User: The target is a CoA-binding protein from a Betaproteobacteria bacterium.

Target sequence: MRTPTQMPTQLRLVPGQRIAVVGLSAKPDRPSYDVSRAMQRFGFEIVPVNPNFAGDDILGVRCVASVMDIVGAVDIVDCFRKSMDMPSVAREVVRMSPLPQVLWMQLGVASAEAREIAQATGIAVVEDQCIKIAYMNQQ

Starting minibinder: MSEIERLLEELIRELERAERLLERGLRNFRREYREAVRRGDRRRAREILDDFFDLLEEMVRYSRGLVRLLAAMIRRQEEEERRRRRQ

Modelled complex:
Amino acid sequence: MRTPTQMPTQLRLVPGQRIAVVGLSAKPDRPSYDVSRAMQRFGFEIVPVNPNFAGDDILGVRCVASVMDIVGAVDIVDCFRKSMDMPSVAREVVRMSPLPQVLWMQLGVASAEAREIAQATGIAVVEDQCIKIAYMNQQ
Amino acid sequence: MSEIERLLEELIRELERAERLLERGLRNFRREYREAVRRGDRRRAREILDDFFDLLEEMVRYSRGLVRLLAAMIRRQEEEERRRRRQ
């Protein structure tokens, strides 16, 4: 059964999709790390994005400073940044080529401005939801 | 096992995981902060304290989200039961 709120009707989380995780911490005691590791174990490809850890390996993958530094297409941009940072992130996301299918703001992350920026380009937006829980509910 | 029972069990596991993450973070904070203070490294100690507050804020947001999801699932289960009884 689908998550009852904020899930776009055309969004399906499918193993093999590539997820850019913005604000992914290298510290194992963070929800960002724990959730991303779970998604990787489910078969999703994780690309860590965090200027504080750029150049380090997180979950076995080289972390980049910005979504603009990612090589290749990204299906999902998954965000663990503070809500106040989300408009800046959204402005970067709308410059990606090709555009991702969805901008996903994790639990406790929501920004009307970021949502408006992303939606203007046709990117679906999820706010205040855990991608791991959404995937498990989809099963 | 019913769909609701499976989802509830998964949520309980996620809450238990969140507790373990917080406990690990508290231990790491305590250790690193004490070492920074022992060395007199005030800048490092401030960085560690700021990082600890970020952890706490992240955990509170995450945990609130889990509780909201539980409440929504329980309300859904109650609505389905009421509909079945009326049919």

Model: Every structure and binding outcome here is a computed prediction, and none is a measurement.

User: What does E10Y+L21V+E58Q do to the starting binder?

Model: Predicted affinity falls. On the binder's second helix, Glu58 lies against target Pro31 and hydrogen-bonds to the backbone of target Ser32, whereas Gln58 only grazes the proline. On the first helix, the shorter Val21 loses target Asp34, while Tyr10 keeps target Met136. The binder also shifts, breaking its Asp51 salt bridge to target Lys27.

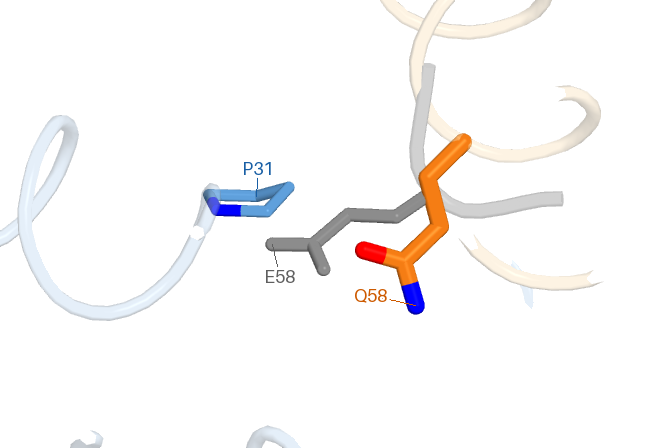
E58Q beside target Pro31, with the old binder laid onto the new pose, the old side chain gray, the new orange and the target blue. Only one of the repeated predictions is pictured each time, with dashes for its possible hydrogen bonds; only those that persist from model to model count as bonds in the text.

User: What about D51Q+R76V?

Model: This candidate is predicted to bind far more weakly, and it has no reliable pose. Binder Asp51 forms salt bridges with target Lys27 and Arg30, which neutral glutamine cannot do. Since binder Arg76 has no steady contact, the lost negative charge is the likelier cause.

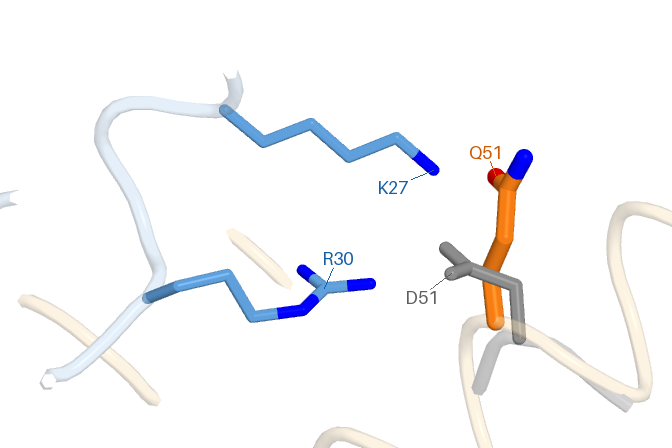
D51Q laid onto the earlier pose, beside target Lys27 and Arg30.

User: And D51E+E57G+R76S?

Model: Predicted affinity falls. Binder Glu51 keeps the bridge to target Lys27 but meets target Arg30 through a backbone hydrogen bond instead. The longer acid may fit less well, though glycine at binder position 57 could also loosen the helix.

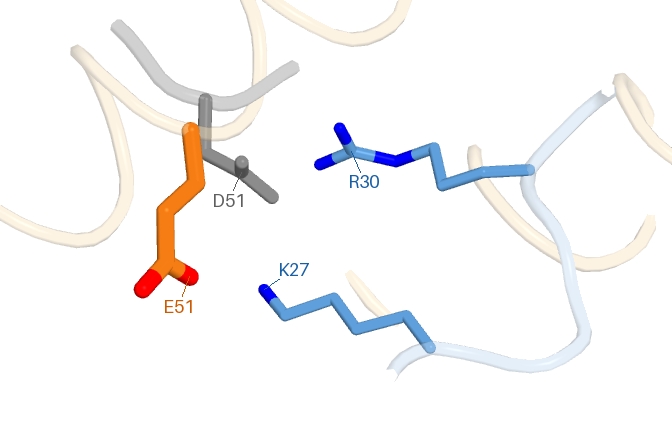
D51E with target Lys27 and Arg30.

User: How does D54Y+R61S+G65Y fare?

Model: Predicted affinity falls sharply. In the incumbent, Arg61 rests on target Gly108 and Gly65 skims target Leu107. Serine may give up the former contact and tyrosine crowd the latter, but the candidate cannot be placed well enough to tell.

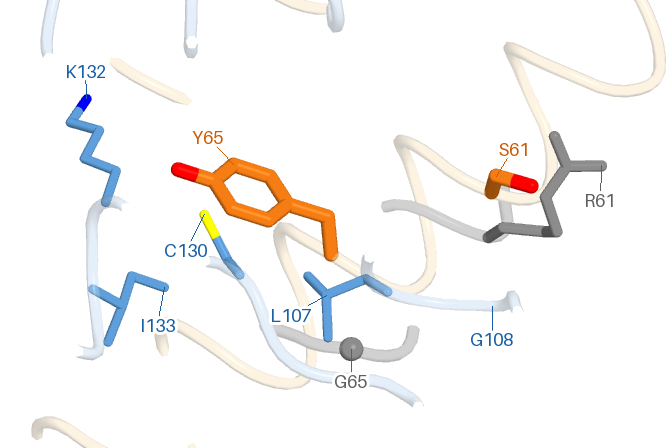
G65Y and R61S near target Leu107, Gly108 and Cys130.

User: What happens with R24P+E58S+L66Q?

Model: It is predicted to bind much more weakly, with no dependable pose. The swaps remove binder Arg24 and Glu58, which hydrogen-bond to the target backbone at Pro28 and Ser32. Proline may also disrupt the first helix.

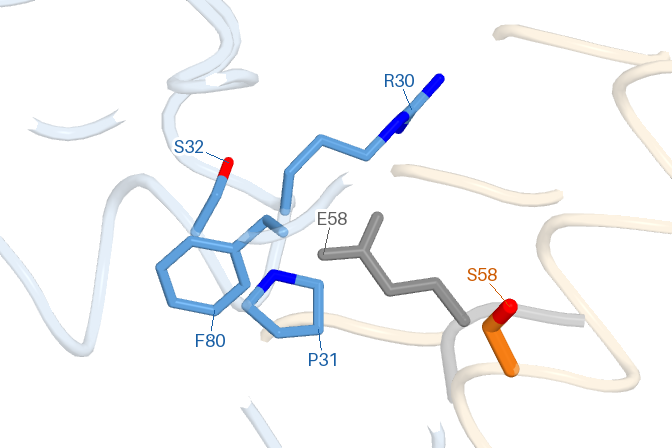
E58S near target Arg30, Pro31 and Ser32.

User: And with D51H+L55I+Y62W?

Model: Predicted affinity falls steeply. Binder Asp51 and Leu55 both meet target Arg30, and binder Tyr62 lies against target Pro31 and Leu107. The new contacts are uncertain, but losing the acid while enlarging the ring could disturb both patches.

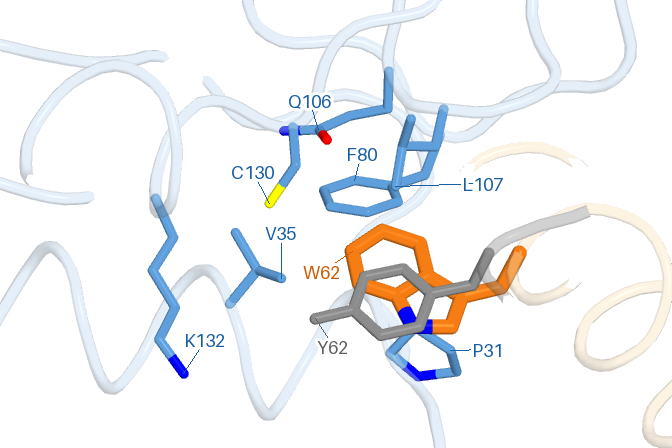
Y62W among target Pro31, Val35 and Leu107.

User: What does D51F+Y62E give?

Model: A large fall in predicted affinity, and no trustworthy pose. Phenylalanine cannot supply the charge that pairs with target Lys27 and Arg30, while glutamate would bring a charge beside the target's nonpolar Pro31 and Leu107. Either could be costly.

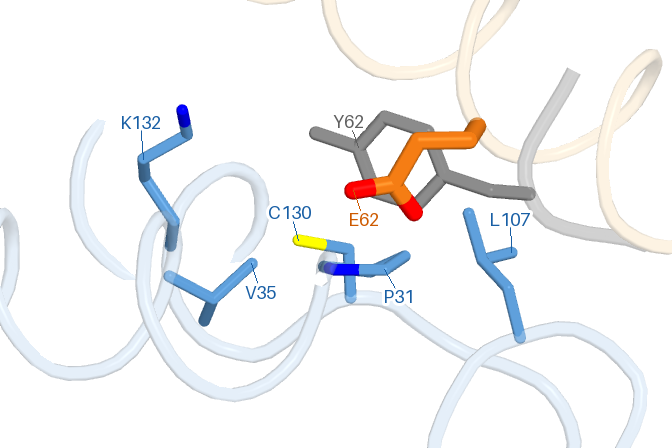
Y62E among target Pro31, Val35 and Leu107.

User: How about R17H+R24Q+N28A+F53L?

Model: This one is predicted to bind more weakly. Binder His17 offers target Asp34 a hydrogen bond in place of arginine's salt bridge. Binder Gln24 loses the hydrogen bond to target Pro28, and Ala28 no longer brushes target Asp29. These losses may add up; binder position 53 has no steady contact either way.

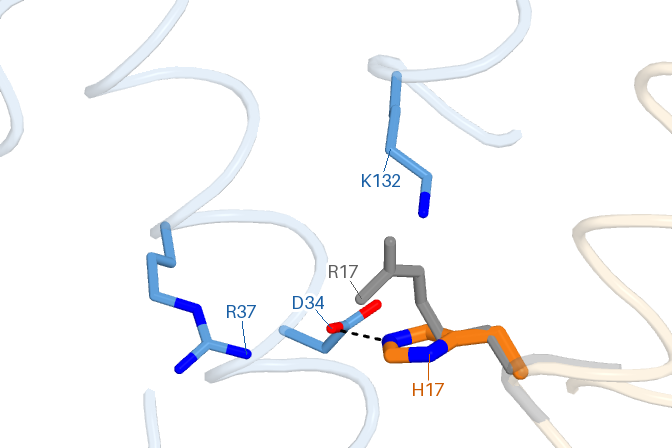
R17H with target Asp34, Arg37 and Lys132.

User: What comes of E14P+D51H+L55A+M59V?

Model: Predicted affinity falls a long way, and the placement becomes unreliable. The binder gives up the acids that pair with target Lys132, Lys27 and Arg30, and shortens side chains resting on target Arg30 and Pro31. A proline within the helix probably adds strain.

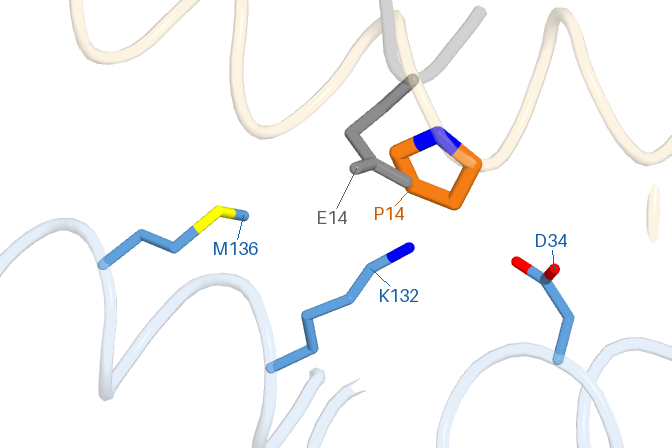
E14P laid onto the earlier pose, near target Asp34, Lys132 and Met136.

User: And E14W+G25H+D51Q?

Model: It is predicted to bind far more weakly. Binder Glu14 and Asp51 are again replaced, and histidine adds bulk where Gly25 skims target Asp29. No clear pose emerges, but losing the partners of the target's basic residues is a plausible cause.

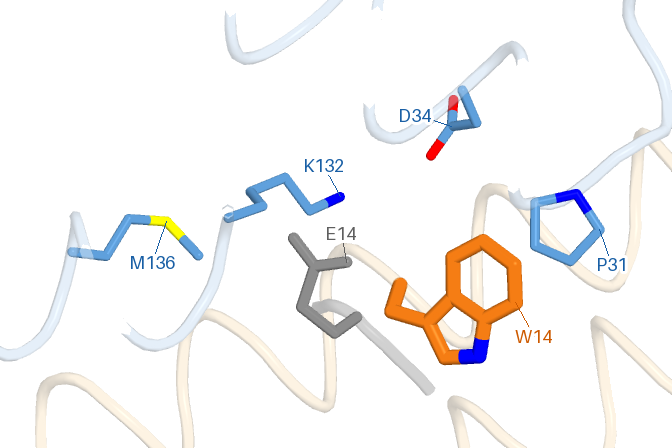
E14W laid onto the earlier pose, near target Asp34, Lys132 and Met136.

User: What does R46E+L55F+Y62V+L69Q do?

Model: Predicted affinity rises greatly, and this becomes the incumbent. Binder Phe55 takes over the contact with target Arg30, where an aromatic face may suit arginine's flat, charged end. The smaller Val62 keeps target Pro31 but eases off target Leu107. Binder Gln69 lightly touches target Leu107, Asp128 and Gln129, and Glu46 has no steady contact. Binder Glu58 even loses its bond to target Ser32, so the contacts do not fully explain the gain.

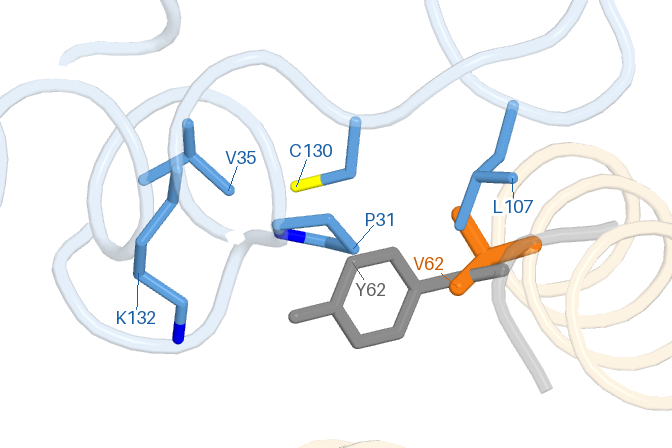
Y62V among target Pro31, Val35 and Leu107.

User: From there, what about L7E+R24L?

Model: It is predicted to bind more tightly, so both swaps carry forward. Binder Arg24 by now only grazes target Asp29, whereas Leu24 sits against it. Binder Glu7 meets target Asn137 as leucine does, and Val62 draws back from target Pro31. Closer packing at position 24 may help, though neither swap is tested alone.

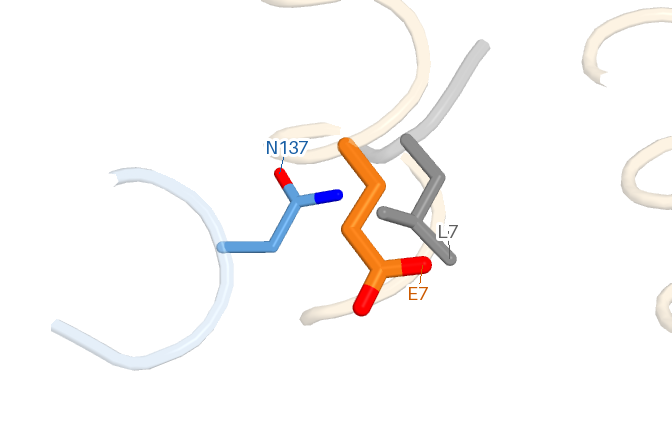
L7E beside target Asn137.

User: How does L21R+D54F+V62Q+R68S compare?

Model: Predicted affinity falls heavily, leaving no convincing pose. Binder Leu21 fits against target Asp29, Pro31 and Asp34, where arginine may be too long. Ser68 cannot keep the binder's salt bridge to target Asp128, and Gln62 would bring a polar group to a nonpolar patch.

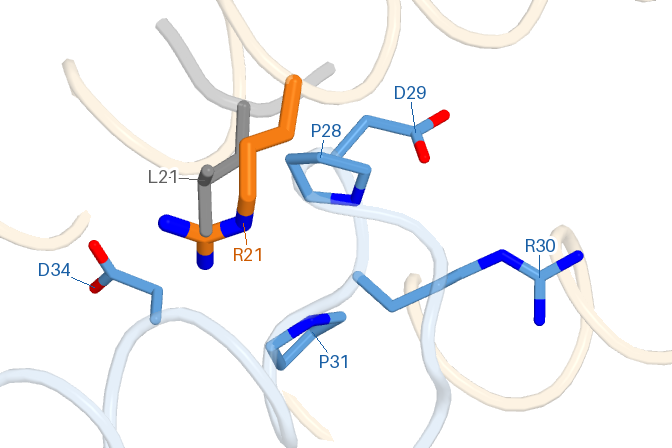
L21R near target Asp29, Pro31 and Asp34.

User: And E7L+L70Y+M73L?

Model: Predicted affinity rises, making this the incumbent. Binder positions 70 and 73, previously without steady contacts, now engage a target helix: Tyr70 against Ile133 and Leu73 against Asn137. The restored Leu7 only brushes target Asn137, but binder Arg6 and Glu10 gain hydrogen bonds to it. The wider interface plausibly outweighs some packing lost by binder Glu14 and Leu21.

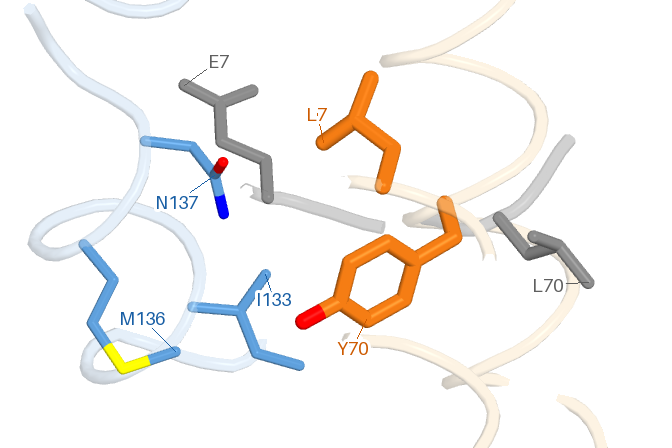
L70Y and E7L near target Ile133, Met136 and Asn137, with the old binder laid onto the new pose.

User: What about R17H+N28A+E47A+A72G?

Model: Predicted affinity is about level, and the incumbent stays. Binder His17 trades the salt bridge with target Asp34 for a hydrogen bond, but also removes a positive charge near target Arg37 and Lys132. Binder positions 24 and 28 loosen on target Asp29, while Gln69 gains a hydrogen bond to target Gln129. These effects may cancel.

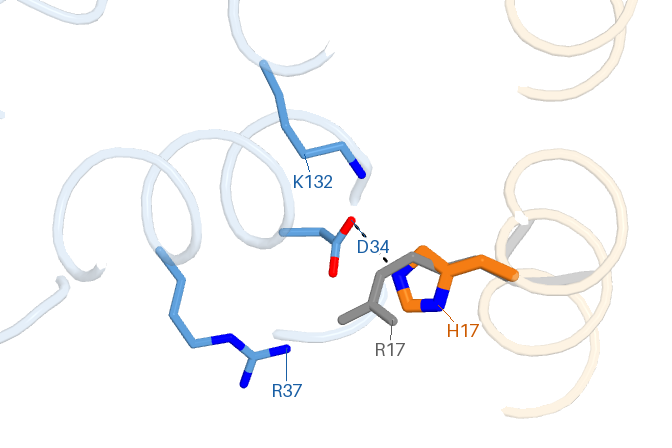
R17H beside target Asp34, Arg37 and Lys132.

User: And L24Q+N28A?

Model: There is little change in predicted affinity, and neither swap is kept. Binder Leu24's packing and Asn28's hydrogen bond with target Asp29 both fade to light touches, which suggests this incumbent depends little on them.

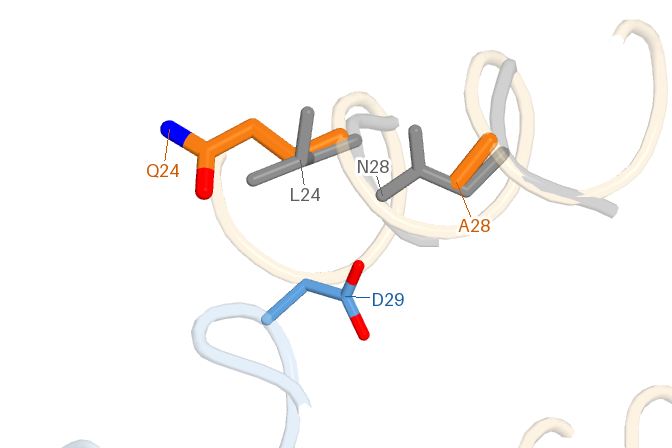
L24Q and N28A beside target Asp29.

User: What happens with E14D+L21F+V62L+R76V?

Model: The candidate is predicted to bind much more weakly, and its pose is uncertain. The shorter binder Asp14 may struggle to reach target Lys132, while the larger Phe21 and Leu62 may crowd the target around Asp29 and Pro31.

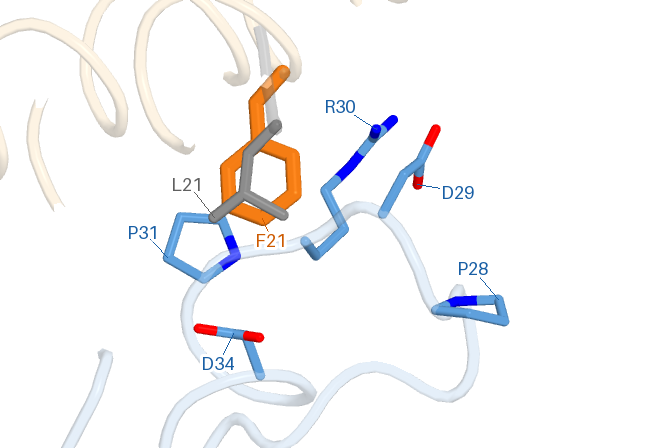
L21F near target Asp29, Pro31 and Asp34.

User: How does L7Q+G25H+R61M fare?

Model: Predicted affinity falls sharply. Binder Gln7 rests on target Asn137, His25 hydrogen-bonds to target Asp29, and Met61 keeps target Gly108. However, binder Arg6, Glu10 and Asn28 lose their hydrogen bonds to that same asparagine and aspartate. The new side chains may displace their neighbors, though the contacts hardly explain so large a fall.

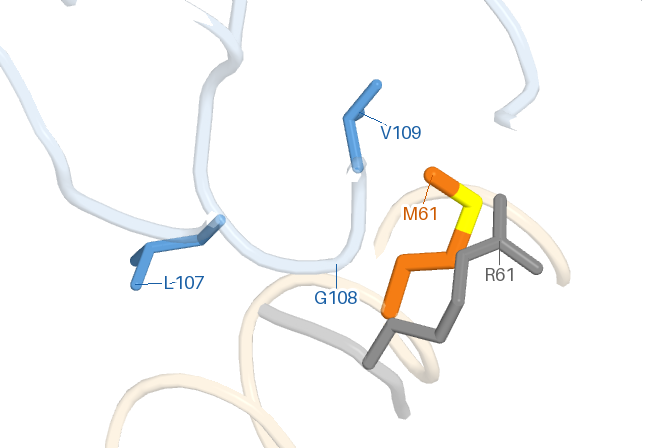
R61M beside target Leu107, Gly108 and Val109.

User: Which design is best overall?

Model: The incumbent carrying R24L+R46E+L55F+Y62V+L69Q+L70Y+M73L. It is predicted to bind far more tightly than the start, with a confidently modelled interface.

Final sequence: MSEIERLLEELIRELERAERLLELGLRNFRREYREAVRRGDRRRAEEILDDFFDFLEEMVRVSRGLVRQYAALIRRQEEEERRRRRQ

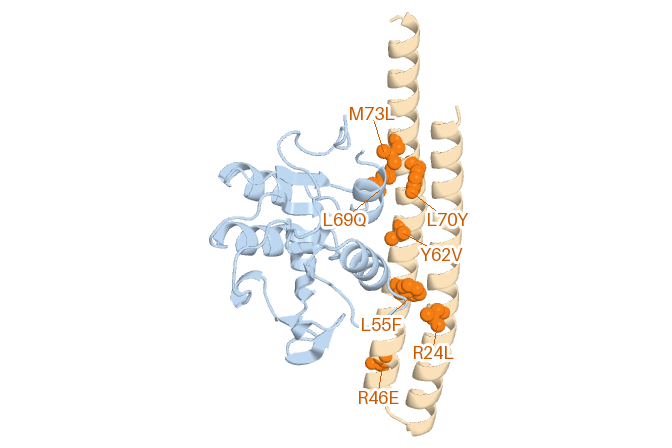
The final complex, with the target pale blue, the binder pale orange and side chains that differ from the start as orange spheres.

User: What does this target want from a binder?

Model: The predictions favor matched charges around closely fitted packing, although swaps always come in groups, so each position's role is inferred. Binder Asp51 pairs with target Lys27 and Arg30, and every candidate replacing it loses predicted affinity, even with glutamate. Binder Glu14, Asp54 and Arg68 pair with target Lys132, Lys82 and Asp128, respectively.

Along the target stretch from Asp29 to Asp34, the favored binder has a medium-sized Leu21, an aromatic Phe55 on target Arg30, and a compact Val62 joining Glu58 and Met59 on target Pro31. Binder Gln69, Tyr70 and Leu73 extend the packing across the target from Gln129 to Asn137, supported by hydrogen bonds from binder Arg6 and Glu10. Binder positions 17, 24 and 28 appear more forgiving in the final design.

The predictions argue against replacing the binder's Glu14 or Asp51, putting proline in its helices, adding bulk at positions 21, 25 or 65, and exchanging Val62 for a larger or polar side chain.